Scientist: The target is the catalytic subunit of molybdopterin synthase from Pseudomonadota, and the binder is a 90-residue minibinder.

The target sequence is: MPAASAIPTVRVQAEDFDPAREEALLTAGRRDIGAVVSFTGLCRDEDGTLAALELEHYPGMAEEEIGRVAHEALSRWPLVGLTVIHRHGAIRPGERIVLVVAAARHRGEAFAAAEFLMDYLKTRAPFWKKERRTDGTDGGWVAAKGADDDAAARWDRD

The starting design is: SRALLLAGASPAERERIARLVRLAREIIGVDEEEAQSIIQAMKVKRKREVLIRWLRKHMPDNPAVQEMIRIFETEGLSELSPDEVYPNEY

Backbone model:
């Protein structure tokens, strides 16, 4: 199997995704995969007040950058397949944000590639965010909640 | 929050942030609150590097882009970790 010819699937999308379906698509009809590593990043609600995390990006920039790092992973490890999906738009607590599925002949390559990509996405993915609160306030883009409220938001945000 | 954008900022850094916000509004075409959010994300050094690279590649002759890059590279901006800016992510 010519692993050097693998092409990653990279999508930046508003829609949710199905990790099990994406894994099945990547492995379908293959007999040369010995390991699949899937990582799903989720939206948490640390203090119970988050209605949605709204992720925005400049059109084209996130796709290009995620594509670049996906190709880097393919150059570093002999992967059989690689899928990276990152959402944008409104994401509610418990919902999925990001998926990485790395398929390889052996588990070491699959784990290494998945970890490399997640470390990269955590630190570099070019999204910016605003939070919508459960009390119905429109908090705006990382702005102080309520202009006349004190600035002592939980851990100094809004 | 806006508090994170300005936390601990000297008067010089506050002025620098104001300039960067105005430039982000012009370059990206967003309102001031979203521009503030962009500049706060750019306090994460690795995200700032991605933005600079992308702007250099796609808008190299745009004067506002040139000025934004000059500010980032020669004057700098105080730094935050990804977890300080985005605590509800994975």
């Amino acid at each position: 199997m010519p692993a050097a010819s693998a092409i990653p699937t990279v999508r930046v999308q508003a829609e949710d995704f199905d990790p099990a379906r994406e894994e099945a698509l990547l492995t379908a009809g293959r007999r040369d995969i010995g390991a699949v590593v899937s990582f799903t990043g989720l939206c948490r609600d640390e203090d119970g007040t988050l209605a949605a995390l709204e992720l925005e990006h400049y059109p084209g920039m996130a796709e290009e950058e995620i594509g670049r790092v996906a190709h880097e992973a393919l150059s570093r490890w002999p992967l059989v397949g690689l899928t990276v999906i990152h959402r944008h738009g409104a994401i509610r607590p418990g919902e999925r944000i990001v998926l990485v599925v790395a398929a390889a002949r052996h588990r070491g390559e699959a784990f290494a590639a998945a970890e490399f990509l997640m470390d990269y996405l955590k630190t570099r993915a070019p999204f910016w965010k605003k939070e919508r609160r459960t009390d119905g306030t429109d908090g705006g883009w990382v702005a102080a909640k309520g202009a006349d409220d004190d600035a002592a938001a939980r851990w100094d945000r809004d | 929050s806006r508090a994170l954008l300005l936390a601990g900022a000297s008067p010089a850094e506050r002025e620098r942030i104001a300039r960067l916000v105005r430039l982000a509004r012009e370059i990206i075409g967003v309102d001031e609150e979203e521009a503030q959010s962009i500049i706060q994300a750019m306090k994460v050094k690795r995200k700032r590097e991605v933005l600079i690279r992308w702007l250099r590649k796609h808008m190299p002759d745009n004067p506002a882009v040139q000025e934004m890059i000059r500010i980032f590279e020669t004057e700098g901006l105080s730094e935050l970790s990804p977890d300080e800016v985005y605590p509800n992510e994975y």

Where does the binder sit?

Colleague: Its helices lie against the target's Y58, a helix bearing M61, E64 and E65, and the stretch from K122 to K130. Its C-terminal tail reaches the target's R44 and the strands around I97. Every structure and binding effect we discuss is inferred by computation, and none is measured. Each trial is compared with the reference, the best design so far.

Scientist: What does I28F do in the binder's second helix?

Colleague: It is predicted to strengthen binding and becomes the reference. Isoleucine rests against the target's Y58, while phenylalanine reaches both Y58 and M61. The larger ring plausibly covers this hydrophobic patch better, although the binder also shifts position.

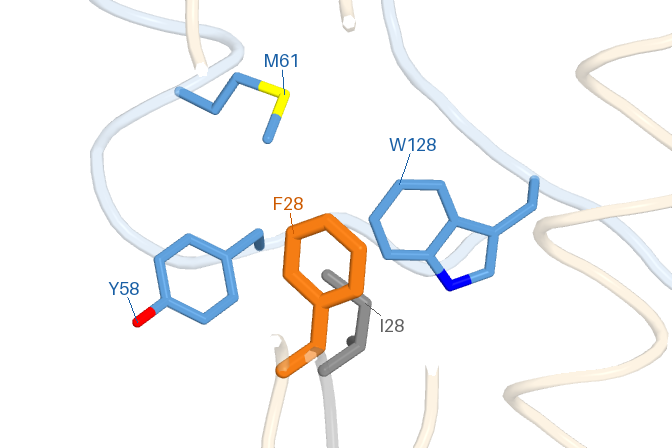
I28F with the old side chain in gray, the new one in orange, and target residues Y58, M61 and W128 in blue. These views use one predicted model apiece and draw its polar contacts as dashes; the text follows the consensus of the predictions, so the two can differ.

Scientist: And R2M, in the first helix?

Colleague: The predicted effect is neutral, so the reference stands. Arginine only grazes the target's G140, and methionine finds no lasting partner, so little is at stake.

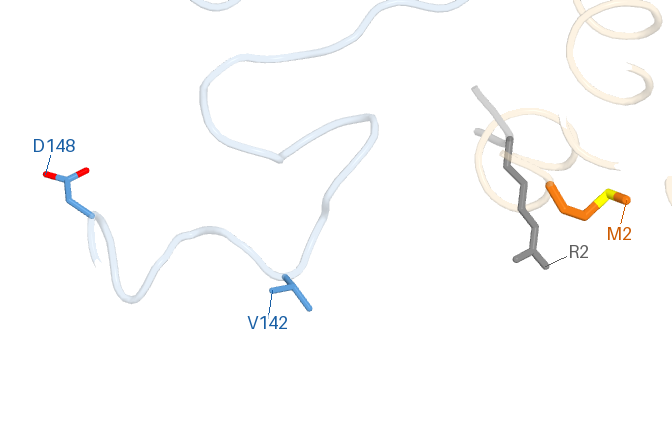
R2M with target residues V142 and D148.

Scientist: What about A41M in the third helix?

Colleague: This variant is expected to be a stronger binder, and it is the new reference. Alanine touches only the target's W128, whereas the long, flexible methionine lies along P126, F127 and W128, probably filling space that a methyl group leaves empty. The binder's K47 also gains contacts with the target's K122, T123 and A125, though the tail loses some hydrogen bonds.

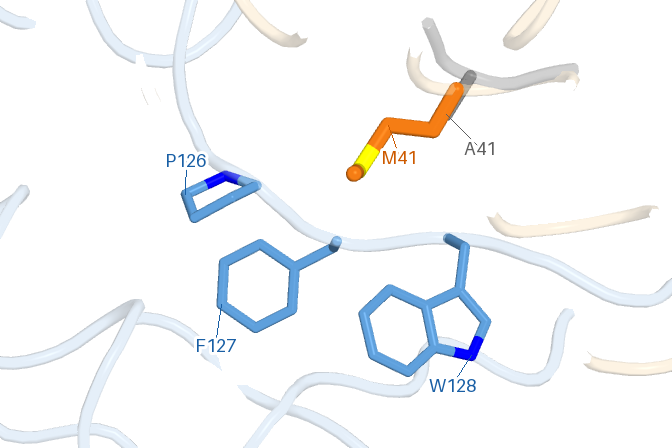
A41M with target residues P126, F127 and W128.

Scientist: How does L4W+V85M fare, in the first helix and the tail?

Colleague: The predicted effect is negative, and neither mutation is kept. Tryptophan reaches the target's W141, V142 and A147, where leucine has no stable contact. But binder position 85 trades a backbone hydrogen bond to the target's K129 for glancing contacts, and the binder's S37 and K47 lose hydrogen bonds to the target backbone. Those losses may outweigh the gains, though we cannot assign them to either mutation.

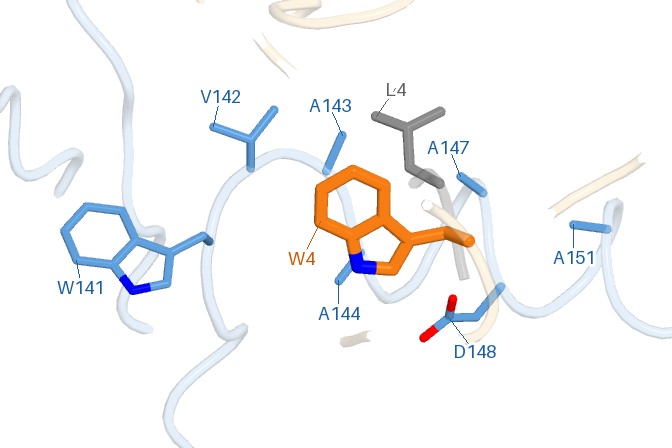
L4W with target residues including W141, V142 and A147.

Scientist: What happens with R2L?

Colleague: It is predicted to weaken binding, so arginine stays. Neither side chain holds on to the target in this comparison, so local contacts do not explain the result. The binder shifts, with both gains and losses in the tail's hydrogen bonds.

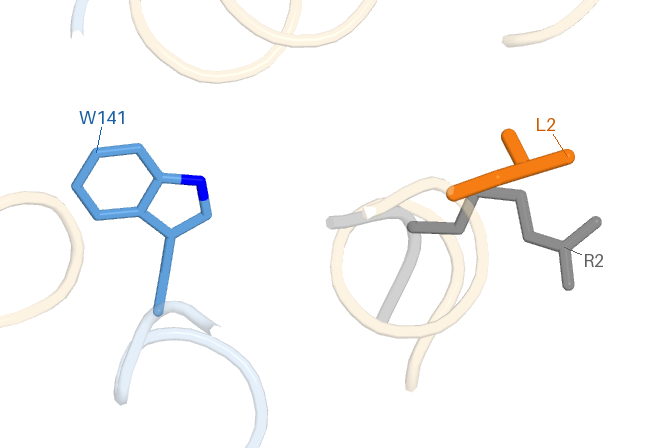
R2L with target residue W141.

Scientist: And the charge reversal E84K in the tail?

Colleague: That is expected to be a weaker binder and is set aside. Glutamate has no regular partner, and lysine merely brushes the target's V142 and K145. The binder moves, and its S37 and K47 lose hydrogen bonds to the target backbone, which may cost more than its N88 and E89 gain.

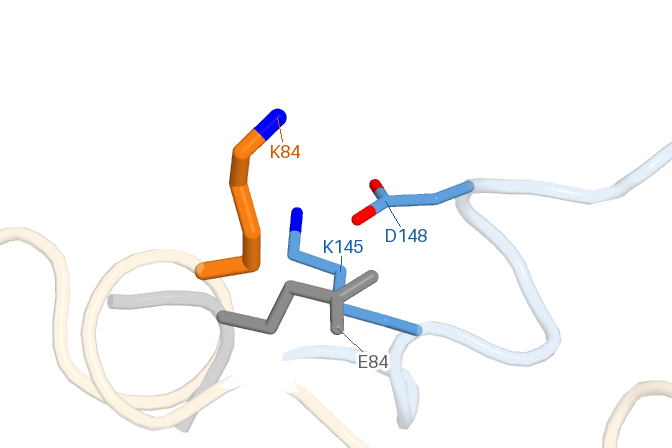
E84K with target residues K145 and D148.

Scientist: What does P82Y do nearby?

Colleague: Predicted binding is about the same, and proline stays. Either ring lies against the target's K122 and T123. As the binder shifts, its Y90 gains hydrogen bonds while its D83 and Y86 lose polar links to the target's K122, possibly an even exchange.

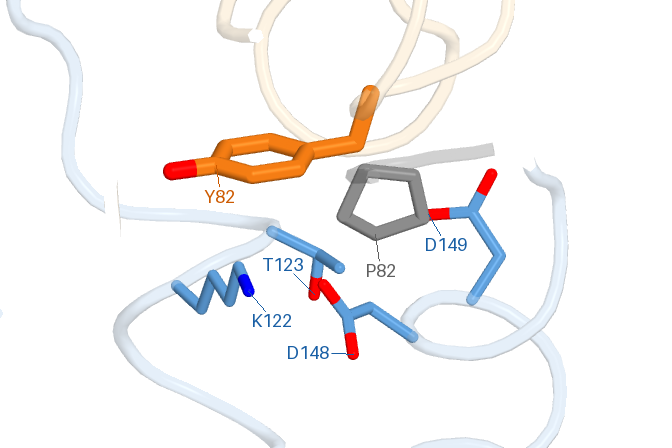
P82Y with target residues K122, T123, D148 and D149.

Scientist: How about A3V+L4Y in the first helix?

Colleague: The pair is predicted to weaken binding and is dropped. Position 3 stays off the target, while tyrosine adds a contact with the target's A144. Elsewhere the binder gains some contacts, but its K47 leaves the target's A125 and its E89 leaves L53. Both trials with an aromatic residue at position 4 add contact without benefit, though neither isolates that mutation.

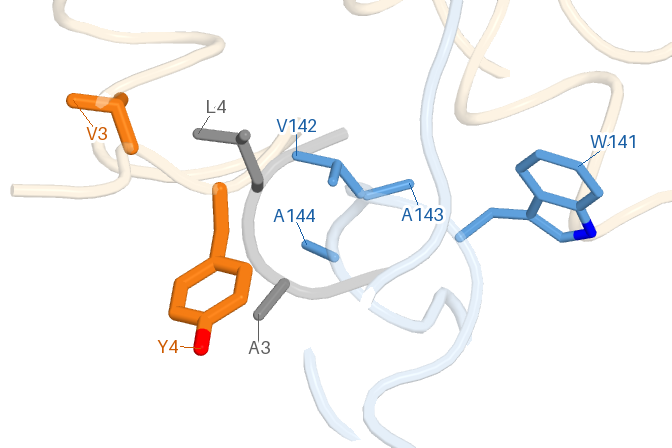
A3V+L4Y with target residues W141, V142, A143 and A144.

Scientist: What comes of E34S+R46G, in the third and fourth helices?

Colleague: The predicted effect is positive, and both enter the reference. Glutamate lies against the target's W128 and hydrogen-bonds to it. Serine instead bonds to the target's E56, an acid that would suit a hydroxyl better than another carboxylate. Glycine gives up most contact with the target's T123 and R124, but removes a positive charge beside R124. That arginine now forms a salt bridge with the binder's E49, although the binder's R53 also comes close. Better charge matching is a reasonable inference, with the credit going to the pair.

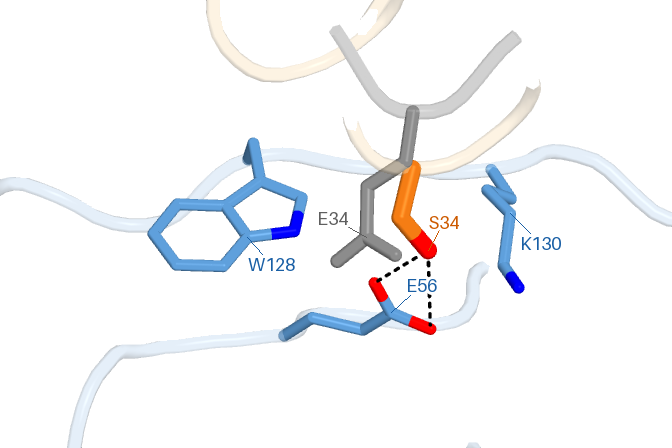
E34S with target residues E56, W128 and K130.

Scientist: And K47W+N88S, in the fourth helix and the tail?

Colleague: This is expected to be a weaker binder, so the reference holds. Lysine lies along the target's T123 to A125 and bonds to the backbone of K122 and A125. Tryptophan loses the K122 bond and moves onto P126, F127 and W128, where it seems to displace the binder's M41 and V50, since both lose contacts there. Serine keeps asparagine's hydrogen bonds to the target's R44 but loses touch with L50. Either mutation could contribute.

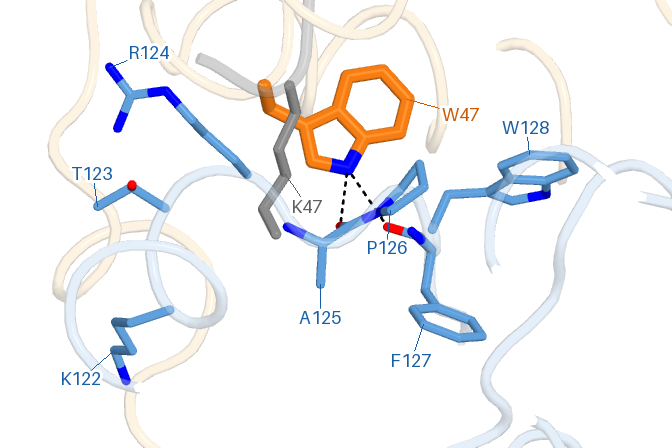
K47W with target residues K122 through W128.

Scientist: What about L51S+M59L, in the fourth helix and the loop after it?

Colleague: No clear change in binding is predicted, and neither is kept. Serine only skims the target's M61, which leucine rests against, and binder position 59 loses its contact with the target's Y58. The binder's W54 gains contact with the target's E64, which might compensate.

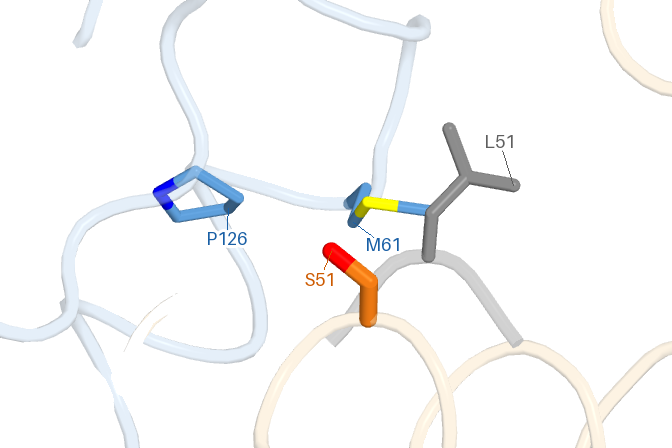
L51S with target residues M61 and P126.

Scientist: What does S1V do at the N-terminus?

Colleague: Its predicted effect is neutral, so serine remains. That fits a position where neither side chain consistently meets the target.

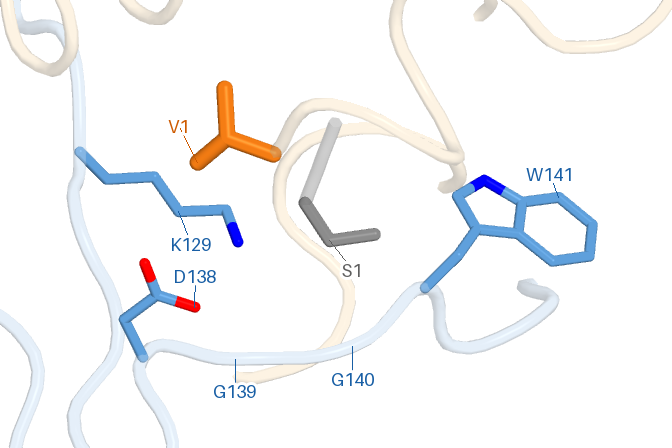
S1V with target residues K129 and D138 through W141.

Scientist: How does E89M fare in the tail?

Colleague: It is predicted to strengthen binding and joins the reference. Glutamate sits against the target's L53 and I97, hydrophobic company for a charged group. Methionine keeps those contacts and adds L55, probably without the cost of stripping water from a carboxylate. Its backbone hydrogen bond switches from the target's R44 to K122, and the binder's Y90 gains one to the target's H86.

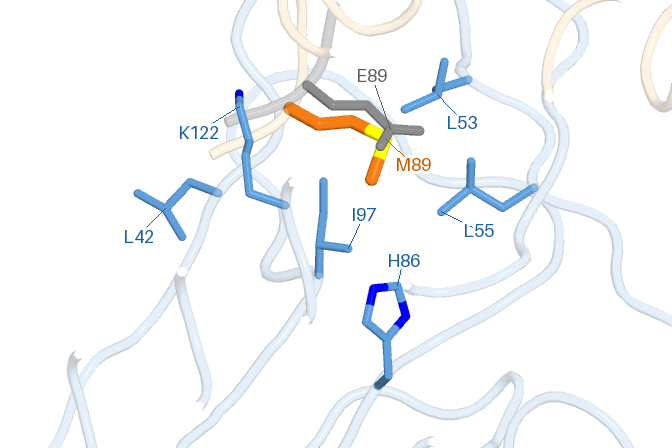
E89M with target residues L42, L53, L55, H86, I97 and K122.

Scientist: And I38V+G46L, in the third and fourth helices?

Colleague: That is expected to bind about as well as the reference, which stays. Valine preserves isoleucine's contact with the target's W128, and leucine restores close contact with T123 and R124. This suggests that glycine itself is not essential at binder position 46, though the two mutations could offset each other.

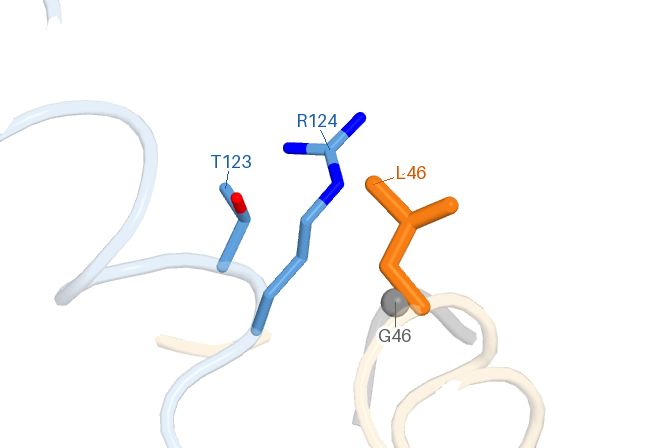
G46L with target residues T123 and R124.

Scientist: What about reversing a charge in the third helix with E33R?

Colleague: The predicted effect is neutral, and glutamate stays. Both side chains lie between opposite charges on the target, K130 and D138. Arginine turns a like-charge pairing with D138 into a salt bridge but puts positive charge beside K130, so the effects plausibly cancel.

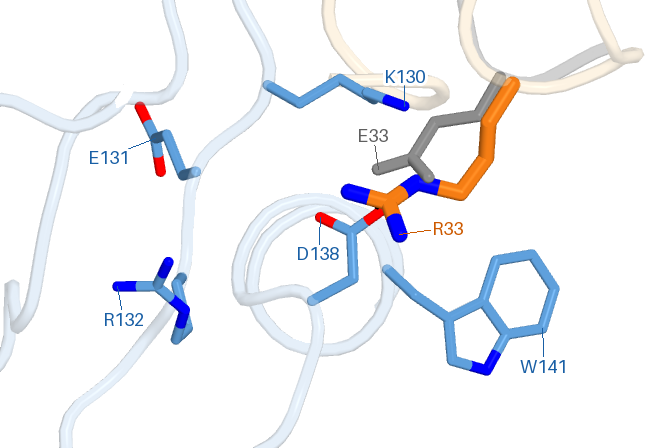
E33R with target residues including K130 and D138.

Scientist: What happens with R2L+H58Y, in the first and fourth helices?

Colleague: Predicted binding hardly changes, so neither is adopted. Leucine loses the contact that arginine now makes with the target's W141. Tyrosine keeps histidine's hydrogen bond to the target's E64 and also leans against it. Since R2L alone is predicted to weaken an earlier reference, H58Y might be offsetting it, but no trial isolates that.

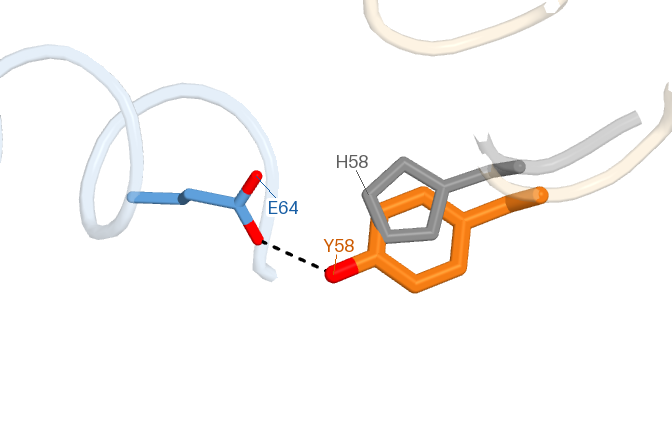
H58Y with target residue E64.

Scientist: And S1H?

Colleague: It is predicted to leave binding about the same, and the reference is unchanged. Serine makes only fleeting contact with the target's G139 and G140, and histidine has no stable partner.

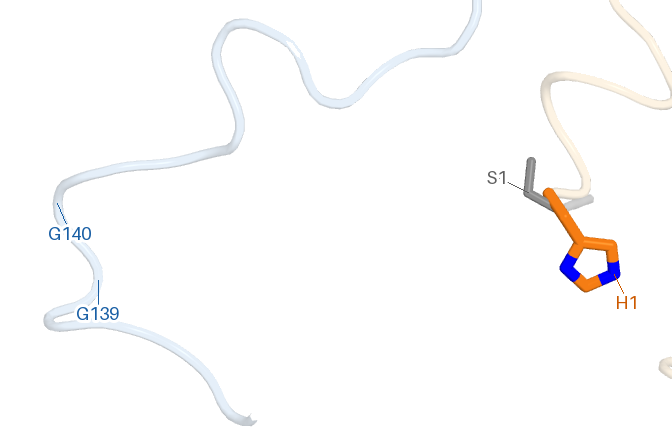
S1H with target residues G139 and G140.

Scientist: Which design is best overall?

Colleague: The one carrying I28F+E34S+A41M+R46G+E89M. It is expected to be a far stronger binder than the start, and its interface is predicted with confidence.

Its sequence is: SRALLLAGASPAERERIARLVRLAREIFGVDEESAQSIIQMMKVKGKREVLIRWLRKHMPDNPAVQEMIRIFETEGLSELSPDEVYPNMY

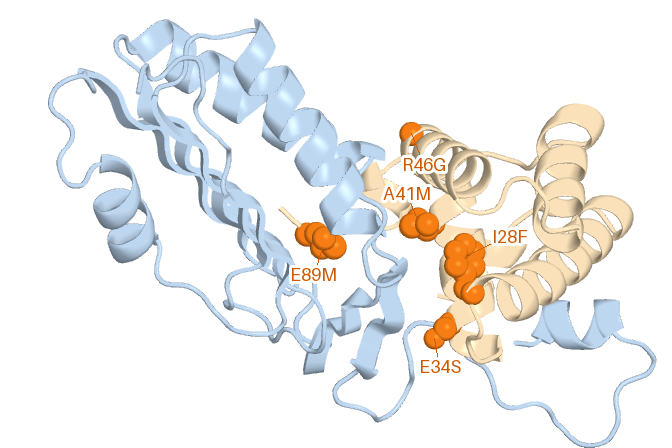
The whole final complex, with the target in pale blue, the binder in pale orange, and side chains that differ from the start as orange spheres.

Scientist: So what does this target want from a binder?

Colleague: The predictions favor hydrophobic side chains on nonpolar surfaces the binder already meets: an aromatic F28 against the target's Y58, a flexible M41 along its P126 to W128, and an uncharged M89 among its L53, L55 and I97. They also favor, as a pair, a small hydroxyl at binder position 34 near the target's E56 and an uncharged position 46 beside its R124.

Around these, the modelled interface rests on the binder's S37 and K47, which hydrogen-bond to the target backbone, and on its tail, where N88 bonds to the target's R44 and Y90 nestles against the target's I97, V98 and M118. On the fourth helix, W54 covers the target's Y58 and M61, while the positive R53 and K57 pair with the target's E65 and E64. Most of these binder positions are never varied, so their roles are inferred from contacts.

The predictions disfavor the variants with a bulky aromatic at binder position 4 or 47, each tried with a second mutation, as well as E84K and R2L alone. They give no reward for changing the first residue or reversing the charge at position 33. Overall, they favor new contact that preserves the hydrogen bonds from S37 and K47 to the target backbone.